Designing a minibinder against a Paenibacillus BC1872 family protein

Our target was a BC1872 family protein from Paenibacillus. The site lay mostly on strands and loops, with a few helical residues alongside, and it offered a mixture of aromatic, aliphatic and charged side chains. The binder was a 69-residue miniprotein with three helices. All structures and binding effects here were computed rather than measured, and they may be mistaken.

The target sequence was: MTQTALTREQVLALKPGNNLDLIVAIEVMGHEPGEFKDGWIKLGPKFEGCPKRYSTDMSAAWEVIKTVQKEWAWEMKMHNTACEVDVYIGRKVYTSKNVSEAICKAALLAVLDI

The starting binder was: SDAEWREYERFLLTVKEVASTPEKARYAQRYIEEFRAARRRARLPGDARRAFESVARKLIAHGVIRRVN

The predicted pose of the binder on its target:
């Protein structure tokens, strides 16, 4: 039996990479996990594939923004001296030097309301 | 049929869209092009299925997708 609810602390501890990408794919983008619990998602009844690299590829992360903007206002603020970005989605925020990570985590905090 | 060719192509385009790396996306694009070429050469019932299975095997071999069920 696996834990079915993510906490804020668990989301914030995820590093950019497959685990964060999978959780974004499932919780934000509406994909279903593959049957082997190895980081793949379902592509119909007969095939599976790896999710996009939402947390390390800005083009993929932009798709996250296009999805969440249907329900939440969003904003990005760039820090001019630290090369960090604040990403606001709804009432949630995350700050990172990795813009893709910040988008992913802010989206998860908003969608999961944590 | 024409609907069958379109359905298979739609799946291959989805594979390209979700591809986790640029290399996998390039394989998906290569095999989309191969599939489209097969459609232009098609003459017999079942050609769509055969063309699809051929490109699907190649995508599986490159680790782009895997078969389940």
């Amino acid at each position: 039996m696996t834990q079915t609810a993510l906490t804020r602390e668990q989301v914030l501890a995820l590093k950019p990479g497959n685990n964060l990408d999978l959780i974004v794919a499932i919780e934000v983008m509406g994909h279903e996990p593959g049957e082997f619990k190895d980081g793949w998602i379902k592509l119909g009844p007969k095939f599976e594939g790896c999710p996009k690299r939402y947390s390390t590829d800005m083009s993929a992360a932009w798709e996250v923004i296009k999805t969440v903007q249907k329900e939440w206002a969003w904003e990005m603020k760039m820090h001019n001296t630290a090369c960090e970005v604040d990403v606001y989605i709804g009432r949630k925020v995350y700050t990172s030097k990795n813009v893709s990570e910040a988008i992913c985590k802010a989206a998860l905090l908003a969608v999961l309301d944590i | 049929s024409d609907a069958e060719w379109r359905e298979y192509e739609r799946f291959l385009l989805t594979v390209k869209e979700v591809a986790s790396t640029p290399e996998k996306a390039r394989y998906a694009q290569r095999y989309i092009e191969e599939f489209r070429a097969a459609r232009r050469r098609a003459r017999l019932p079942g050609d769509a299925r055969r063309a699809f299975e051929s490109v699907a095997r190649k995508l599986i071999a490159h680790g782009v997708i895997r078969r389940v069920n």

In the starting model, the target's Phe47 was surrounded by binder residues Phe11, Phe52, Ile65, Arg67 and Val68. Nearby, the end of the binder's first helix and the following loop met the target's Cys50, Lys52 and Arg53. Each mutant was compared with the parent sequence, meaning the best design up to that point.

The first mutant combined K24I and V68D, and it was inferior by the score. Binder Lys24, in the second helix, had only grazed the target's Cys50. Val68, in the tail, had rested against target Lys46, Phe47 and Glu48, with a backbone hydrogen bond to Lys46. The mutant could not be placed reliably. A carboxylate might suit that patch poorly, but either substitution could have been responsible.

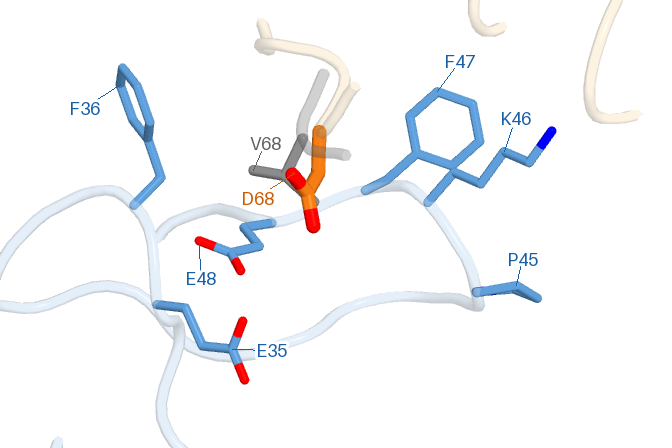
V68D is shown with the old side chain in gray, the new one in orange, and target residues including Lys46, Phe47 and Glu48 in blue. The close-ups each come from a single predicted structure, whose polar contacts are dashed; only those that persist from model to model count as bonds in the text.

K24I alone was also disfavored by the calculation, again without a dependable binding pose. The previous result therefore could not be pinned on Asp68. The lysine's faint contact with target Cys50 did little to explain the loss.

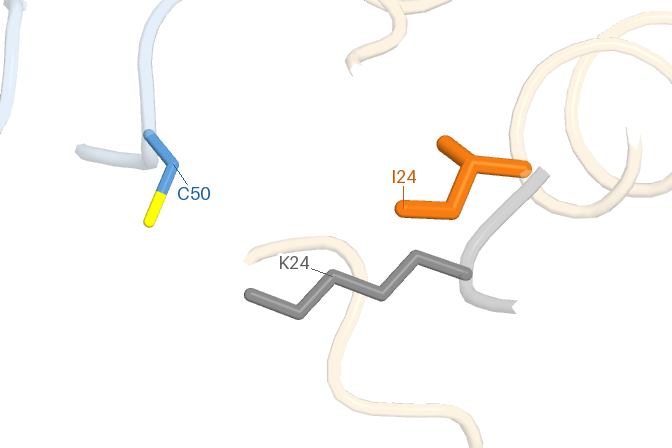
K24I is shown beside target Cys50.

For E17R with R66V, the predicted effect was negative. Binder Glu17 had made a backbone hydrogen bond to target Lys52. Arg66, in the tail, had lain against the target's Phe36 and Trp40, formed salt bridges with Asp38 and Glu48, and paired backbones with Glu48. Valine lacks that reach and charge, but with an uncertain pose and two substitutions, the cause stayed open.

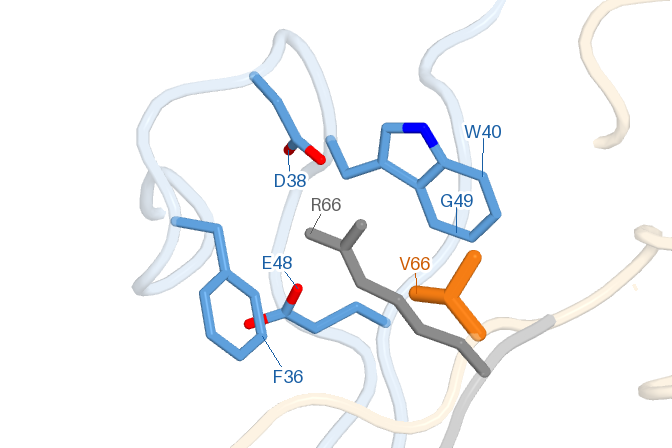
R66V is laid onto the parent's pose, near target Phe36, Asp38, Trp40 and Glu48.

A19V, in the loop after the first helix, was inferior by the score. The alanine had just brushed target Lys52, and the mutant had no well-defined placement. So slight a contact offered no clear reason.

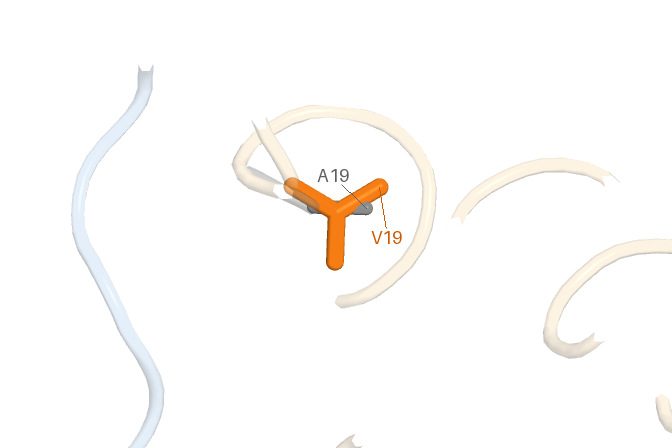
A19V is laid onto the parent's pose, with no target residue near enough to draw.

Next door, S20D had a negative predicted effect. Binder Ser20 had touched target Cys50 and made a backbone hydrogen bond to Arg53. One might expect aspartate to welcome a nearby arginine, but no convincing complex emerged. Perhaps a short, acidic side chain was poorly matched to this spot.

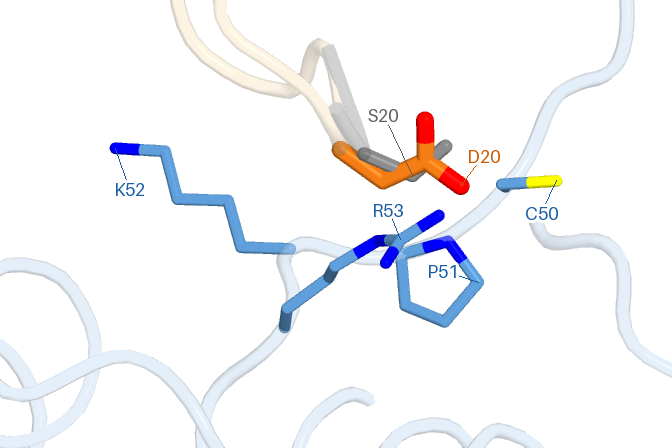
S20D is shown with target Cys50, Pro51, Lys52 and Arg53.

The calculation favored V18T together with G63S, and this mutant became the parent sequence. In the binder's first helix, Thr18 leaned on target Leu43 as the similarly shaped valine had. Loop position 63 still only skimmed target Trp40. Meanwhile, binder Ser20 lost its hydrogen bond to target Arg53, and binder Arg66 lost contact with target Phe36. The contacts did not account for the gain, and neither substitution could be credited alone.

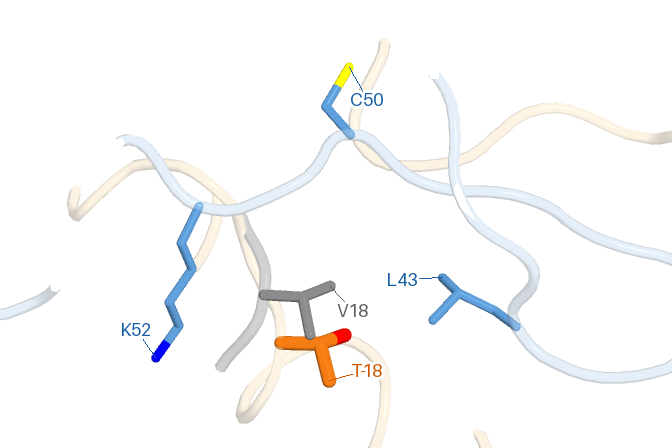
V18T is shown with target Leu43, Cys50 and Lys52.

T21W was far inferior by the score. The binder's Thr21, in the loop, had rested against target Arg53, whereas tryptophan found no lasting contact. Binder Glu17 also came close to the target's Glu63. The bulky ring may have shifted the binding arrangement, bringing two negative charges together.

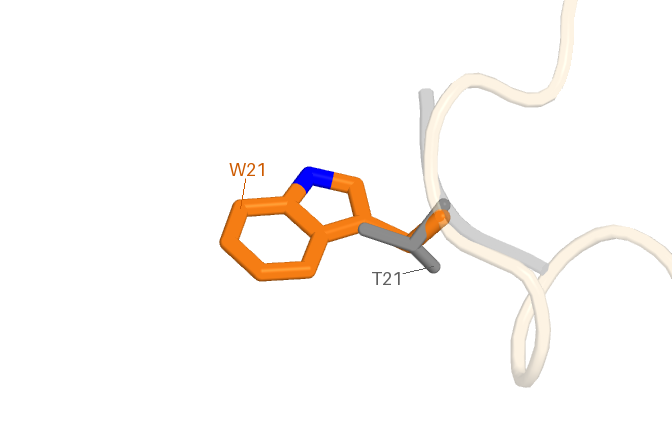
T21W is shown with the old binder laid onto the new pose and no target residue near enough to draw.

Back in the tail, R67D was strongly disfavored. Binder Arg67 had lain against target Phe47, and the mutant's placement was unreliable. Arginine can offer an aromatic ring both a long aliphatic stem and a flat, positive end. Aspartate offers neither, which plausibly explained the drop.

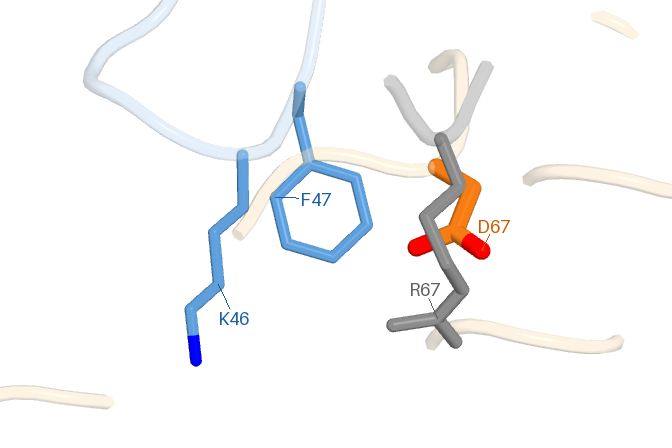
R67D is laid onto the parent's pose, beside target Lys46 and Phe47.

The predicted effect of A19L, F52T and I60A together was strongly negative. In the binder's third helix, Phe52 had pressed against target Phe47 and Ile60 had lightly touched it, while Ala19 had grazed target Lys52. No trustworthy pose remained. Shrinking two hydrophobic residues may have weakened the pocket for Phe47 or the binder's own core, though Leu19 could also have contributed.

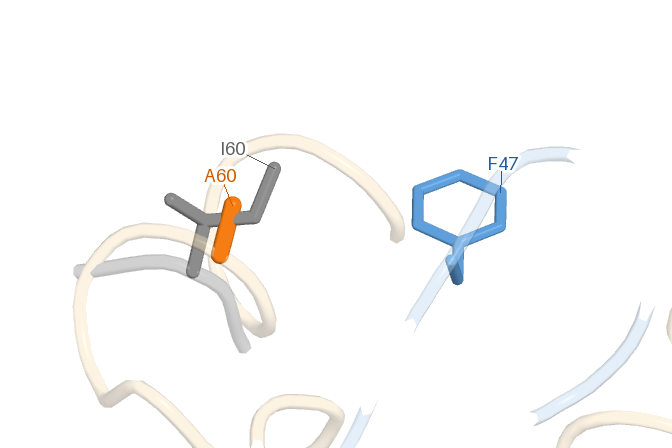
I60A is laid onto the parent's pose, beside target Phe47.

I65M was heavily disfavored by the calculation. Binder Ile65 had been part of the cluster around target Phe47, and with methionine the complex could not be modelled with confidence. Both residues are hydrophobic, so shape probably mattered: methionine is longer, unbranched and more flexible.

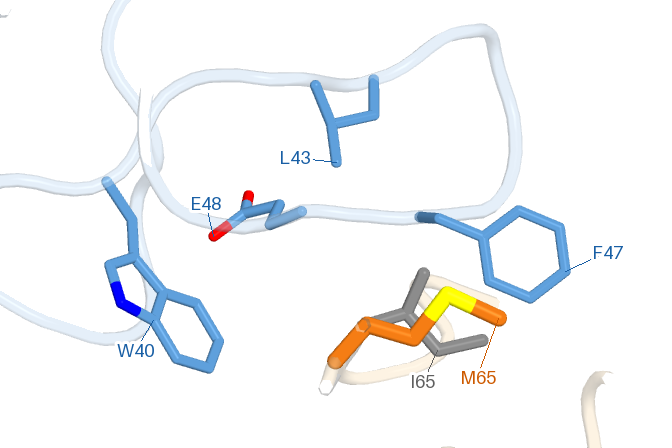
I65M is shown with target Trp40, Leu43, Phe47 and Glu48.

T21E had a large negative predicted effect. Since binder Thr21 had touched target Arg53, a salt bridge was conceivable, but the mutant gave no reliable pose. Taken with the tryptophan result, this suggested that the loop needed something small here, or threonine's particular backbone preferences.

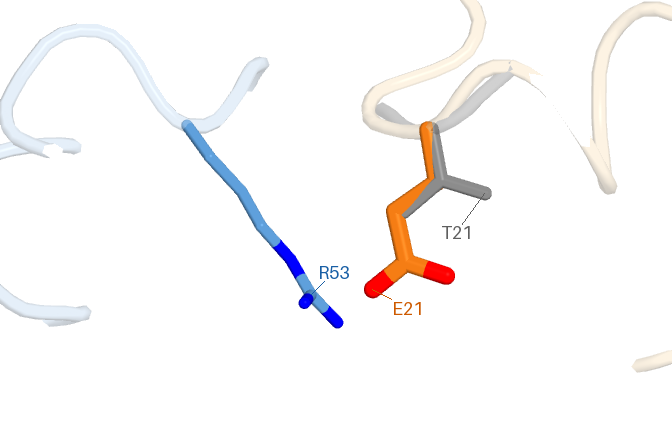
T21E is laid onto the parent's pose, beside target Arg53.

A mutant carrying E17I, S20R and S63G was superior by the score. Binder Ile17 lay against target Lys52, and its backbone hydrogen bond now went to Arg53. Where Ser20 had touched only target Cys50, Arg20 spread across Asn18, Asp21, Cys50, Pro51 and Arg53. It formed a salt bridge with Asp21 and hydrogen bonds to Asn18 and the Pro51 backbone. S63G restored the original glycine, still at the fringe of target Trp40.

Elsewhere, binder Thr18 gained contact with target Cys50, Pro51 and Lys52, while binder Thr21 left Arg53. A long cation reaching an acidic partner was an attractive explanation, consistent with the S20D result, but it was not tested alone. All three substitutions were carried forward.

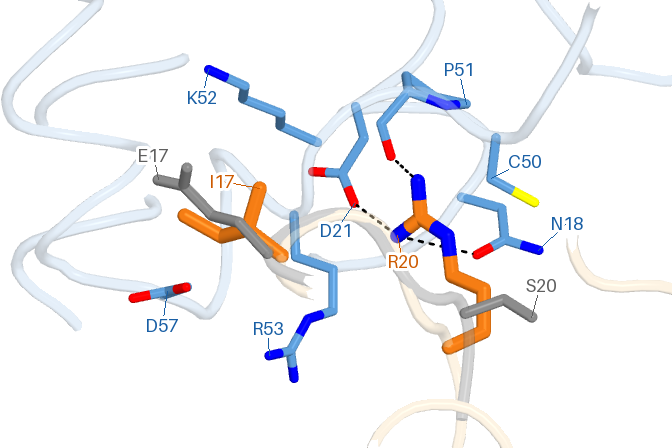
S20R and E17I are shown with the old binder laid onto the new pose, near target Asn18, Asp21, Pro51, Lys52 and Arg53.

For I17H, the predicted effect was positive, and histidine joined the parent sequence. It kept isoleucine's contacts with target Lys52 and Arg53, adding a backbone-to-backbone hydrogen bond with Arg53 and a hydrogen bond to Asp57. The binder's Thr14 also met Lys52, and its Lys16 made a backbone hydrogen bond to Arg53. Histidine probably suited the position because it can both pack and donate a hydrogen bond, whereas isoleucine's side chain only packs and glutamate would tend to repel Asp57.

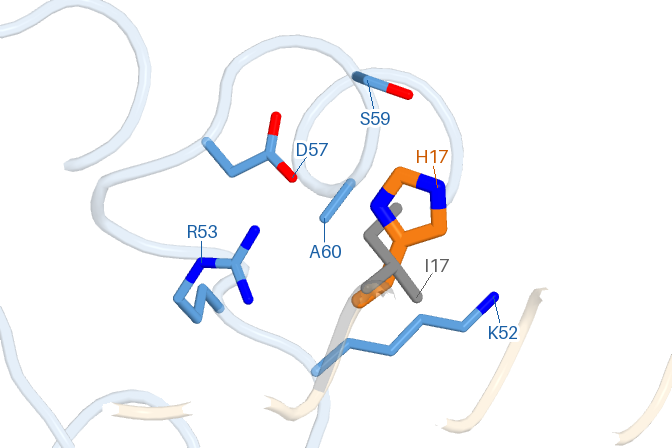
I17H is shown with target Lys52, Arg53 and Asp57.

I65V was inferior by the score. Valine still touched target Phe47, but binder Arg66 lost its salt bridge to target Asp38 and its packing against Glu48, and binder Lys16 lost its bond to target Arg53. With both methionine and the smaller valine disfavored, position 65 appeared to need isoleucine's size as well as its branching.

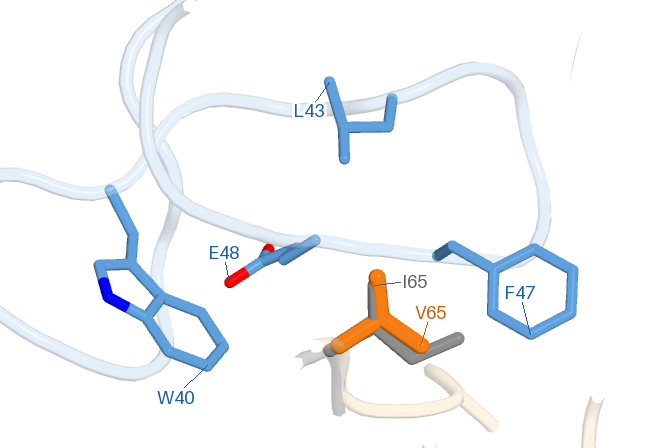
I65V is shown with target Trp40, Leu43, Phe47 and Glu48.

A19V then came up again, and this time the calculation favored it, so it was kept. Alanine and valine alike made a backbone hydrogen bond to target Arg53. The differences lay elsewhere: binder Arg20 gained a hydrogen bond to the backbone of target Lys52 and exchanged contact with Cys50 for contact with Arg53. Binder Arg66 lost its salt bridge to target Asp38 and its packing against Glu48, so those losses alone probably had not explained the I65V result.

Why should one substitution give opposite outcomes? Its neighbors at 17, 18 and 20 had all changed in between, and valine may have helped to position an arginine that was absent the first time.

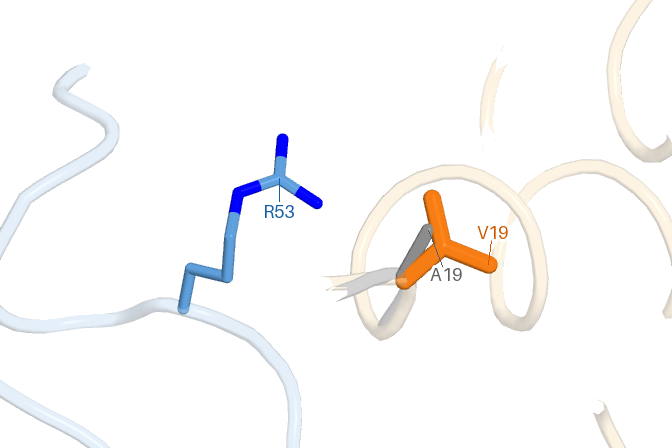
A19V is shown beside target Arg53.

H17F with R20L was far inferior by the score, and its binding pose was uncertain. Phenylalanine could not replace histidine's hydrogen bond to target Asp57. Nor could leucine reproduce arginine's salt bridge to target Asp21 or its bonds to the Pro51 and Lys52 backbone. Losing this polar network was the likely cause, although each substitution's share was unknown.

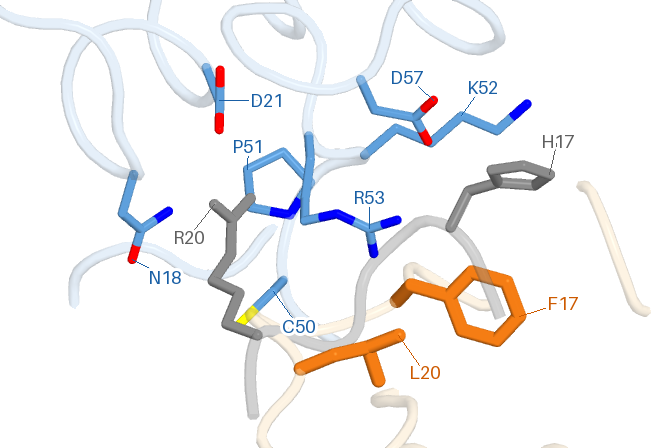
R20L and H17F are laid onto the parent's pose, near target Asp21, Pro51, Lys52, Arg53 and Asp57.

The predicted effect of D2E was essentially neutral, and the parent sequence stayed. At the beginning of the binder's first helix, neither acidic residue made lasting contact with the target.

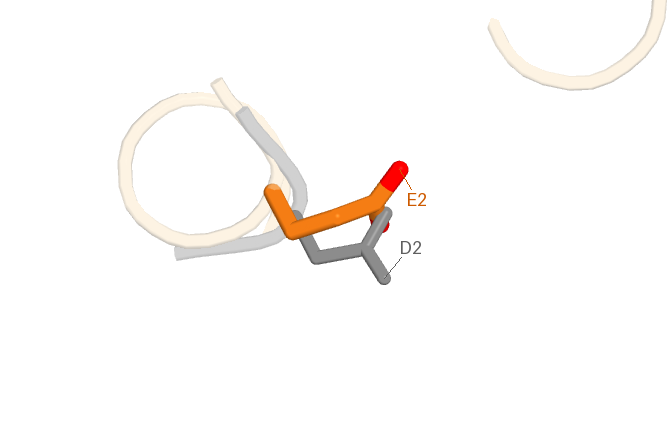
D2E is shown with no target residue near enough to draw.

R6D, Y27L and N69H together were about level by the score and were not kept. These positions, in the binder's first helix, second helix and tail, had no persistent target contact before or after. That may be why even a charge reversal was tolerated.

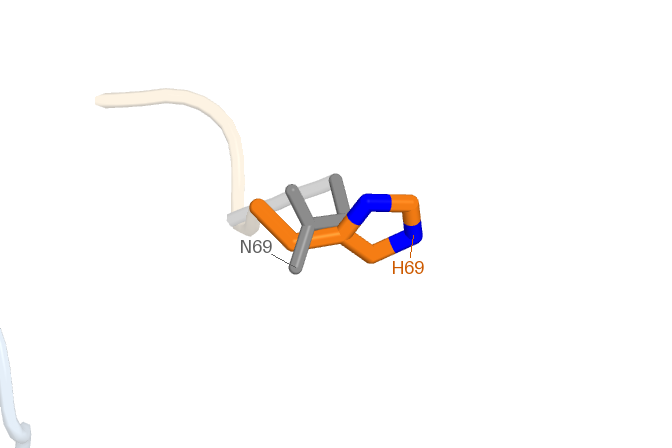
N69H is shown with no target residue near enough to draw.

The best design overall carried E17H, V18T, A19V and S20R. It was far superior to the start by the score, and its interface was predicted with confidence. Its sequence was: SDAEWREYERFLLTVKHTVRTPEKARYAQRYIEEFRAARRRARLPGDARRAFESVARKLIAHGVIRRVN

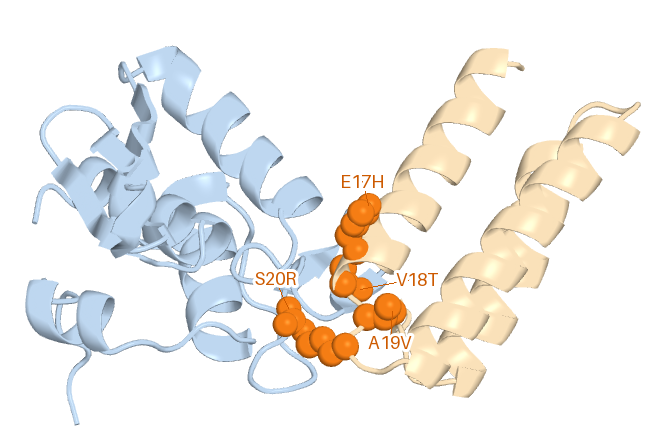
The whole final complex is shown with the target in pale blue, the binder in pale orange, and side chains that differ from the start as orange spheres.

So what did this target want from a binder? First, the predictions favored a close fit around the target's Phe47, supplied by binder Phe11, Phe52, Ala56, Ile65, Arg67 and Val68. Isoleucine was preferred at 65 over methionine or valine, and arginine at 67 over aspartate. Binder Arg66 and Val68 held the tail through backbone hydrogen bonds to target Glu48 and Lys46, with Arg66 also covering Phe36 and Trp40.

Second, they favored a polar network around the target's Pro51, Lys52 and Arg53. That meant histidine at binder position 17 to reach target Asp57, and arginine at 20 to reach target Asp21 and the nearby backbone. Threonine at 18 packed between them, and valine at 19 helped only once those neighbors were present. The predictions argued against aspartate at 20, tryptophan or glutamate at 21, isoleucine at 24, and trading the polar pair at 17 and 20 for hydrophobic side chains.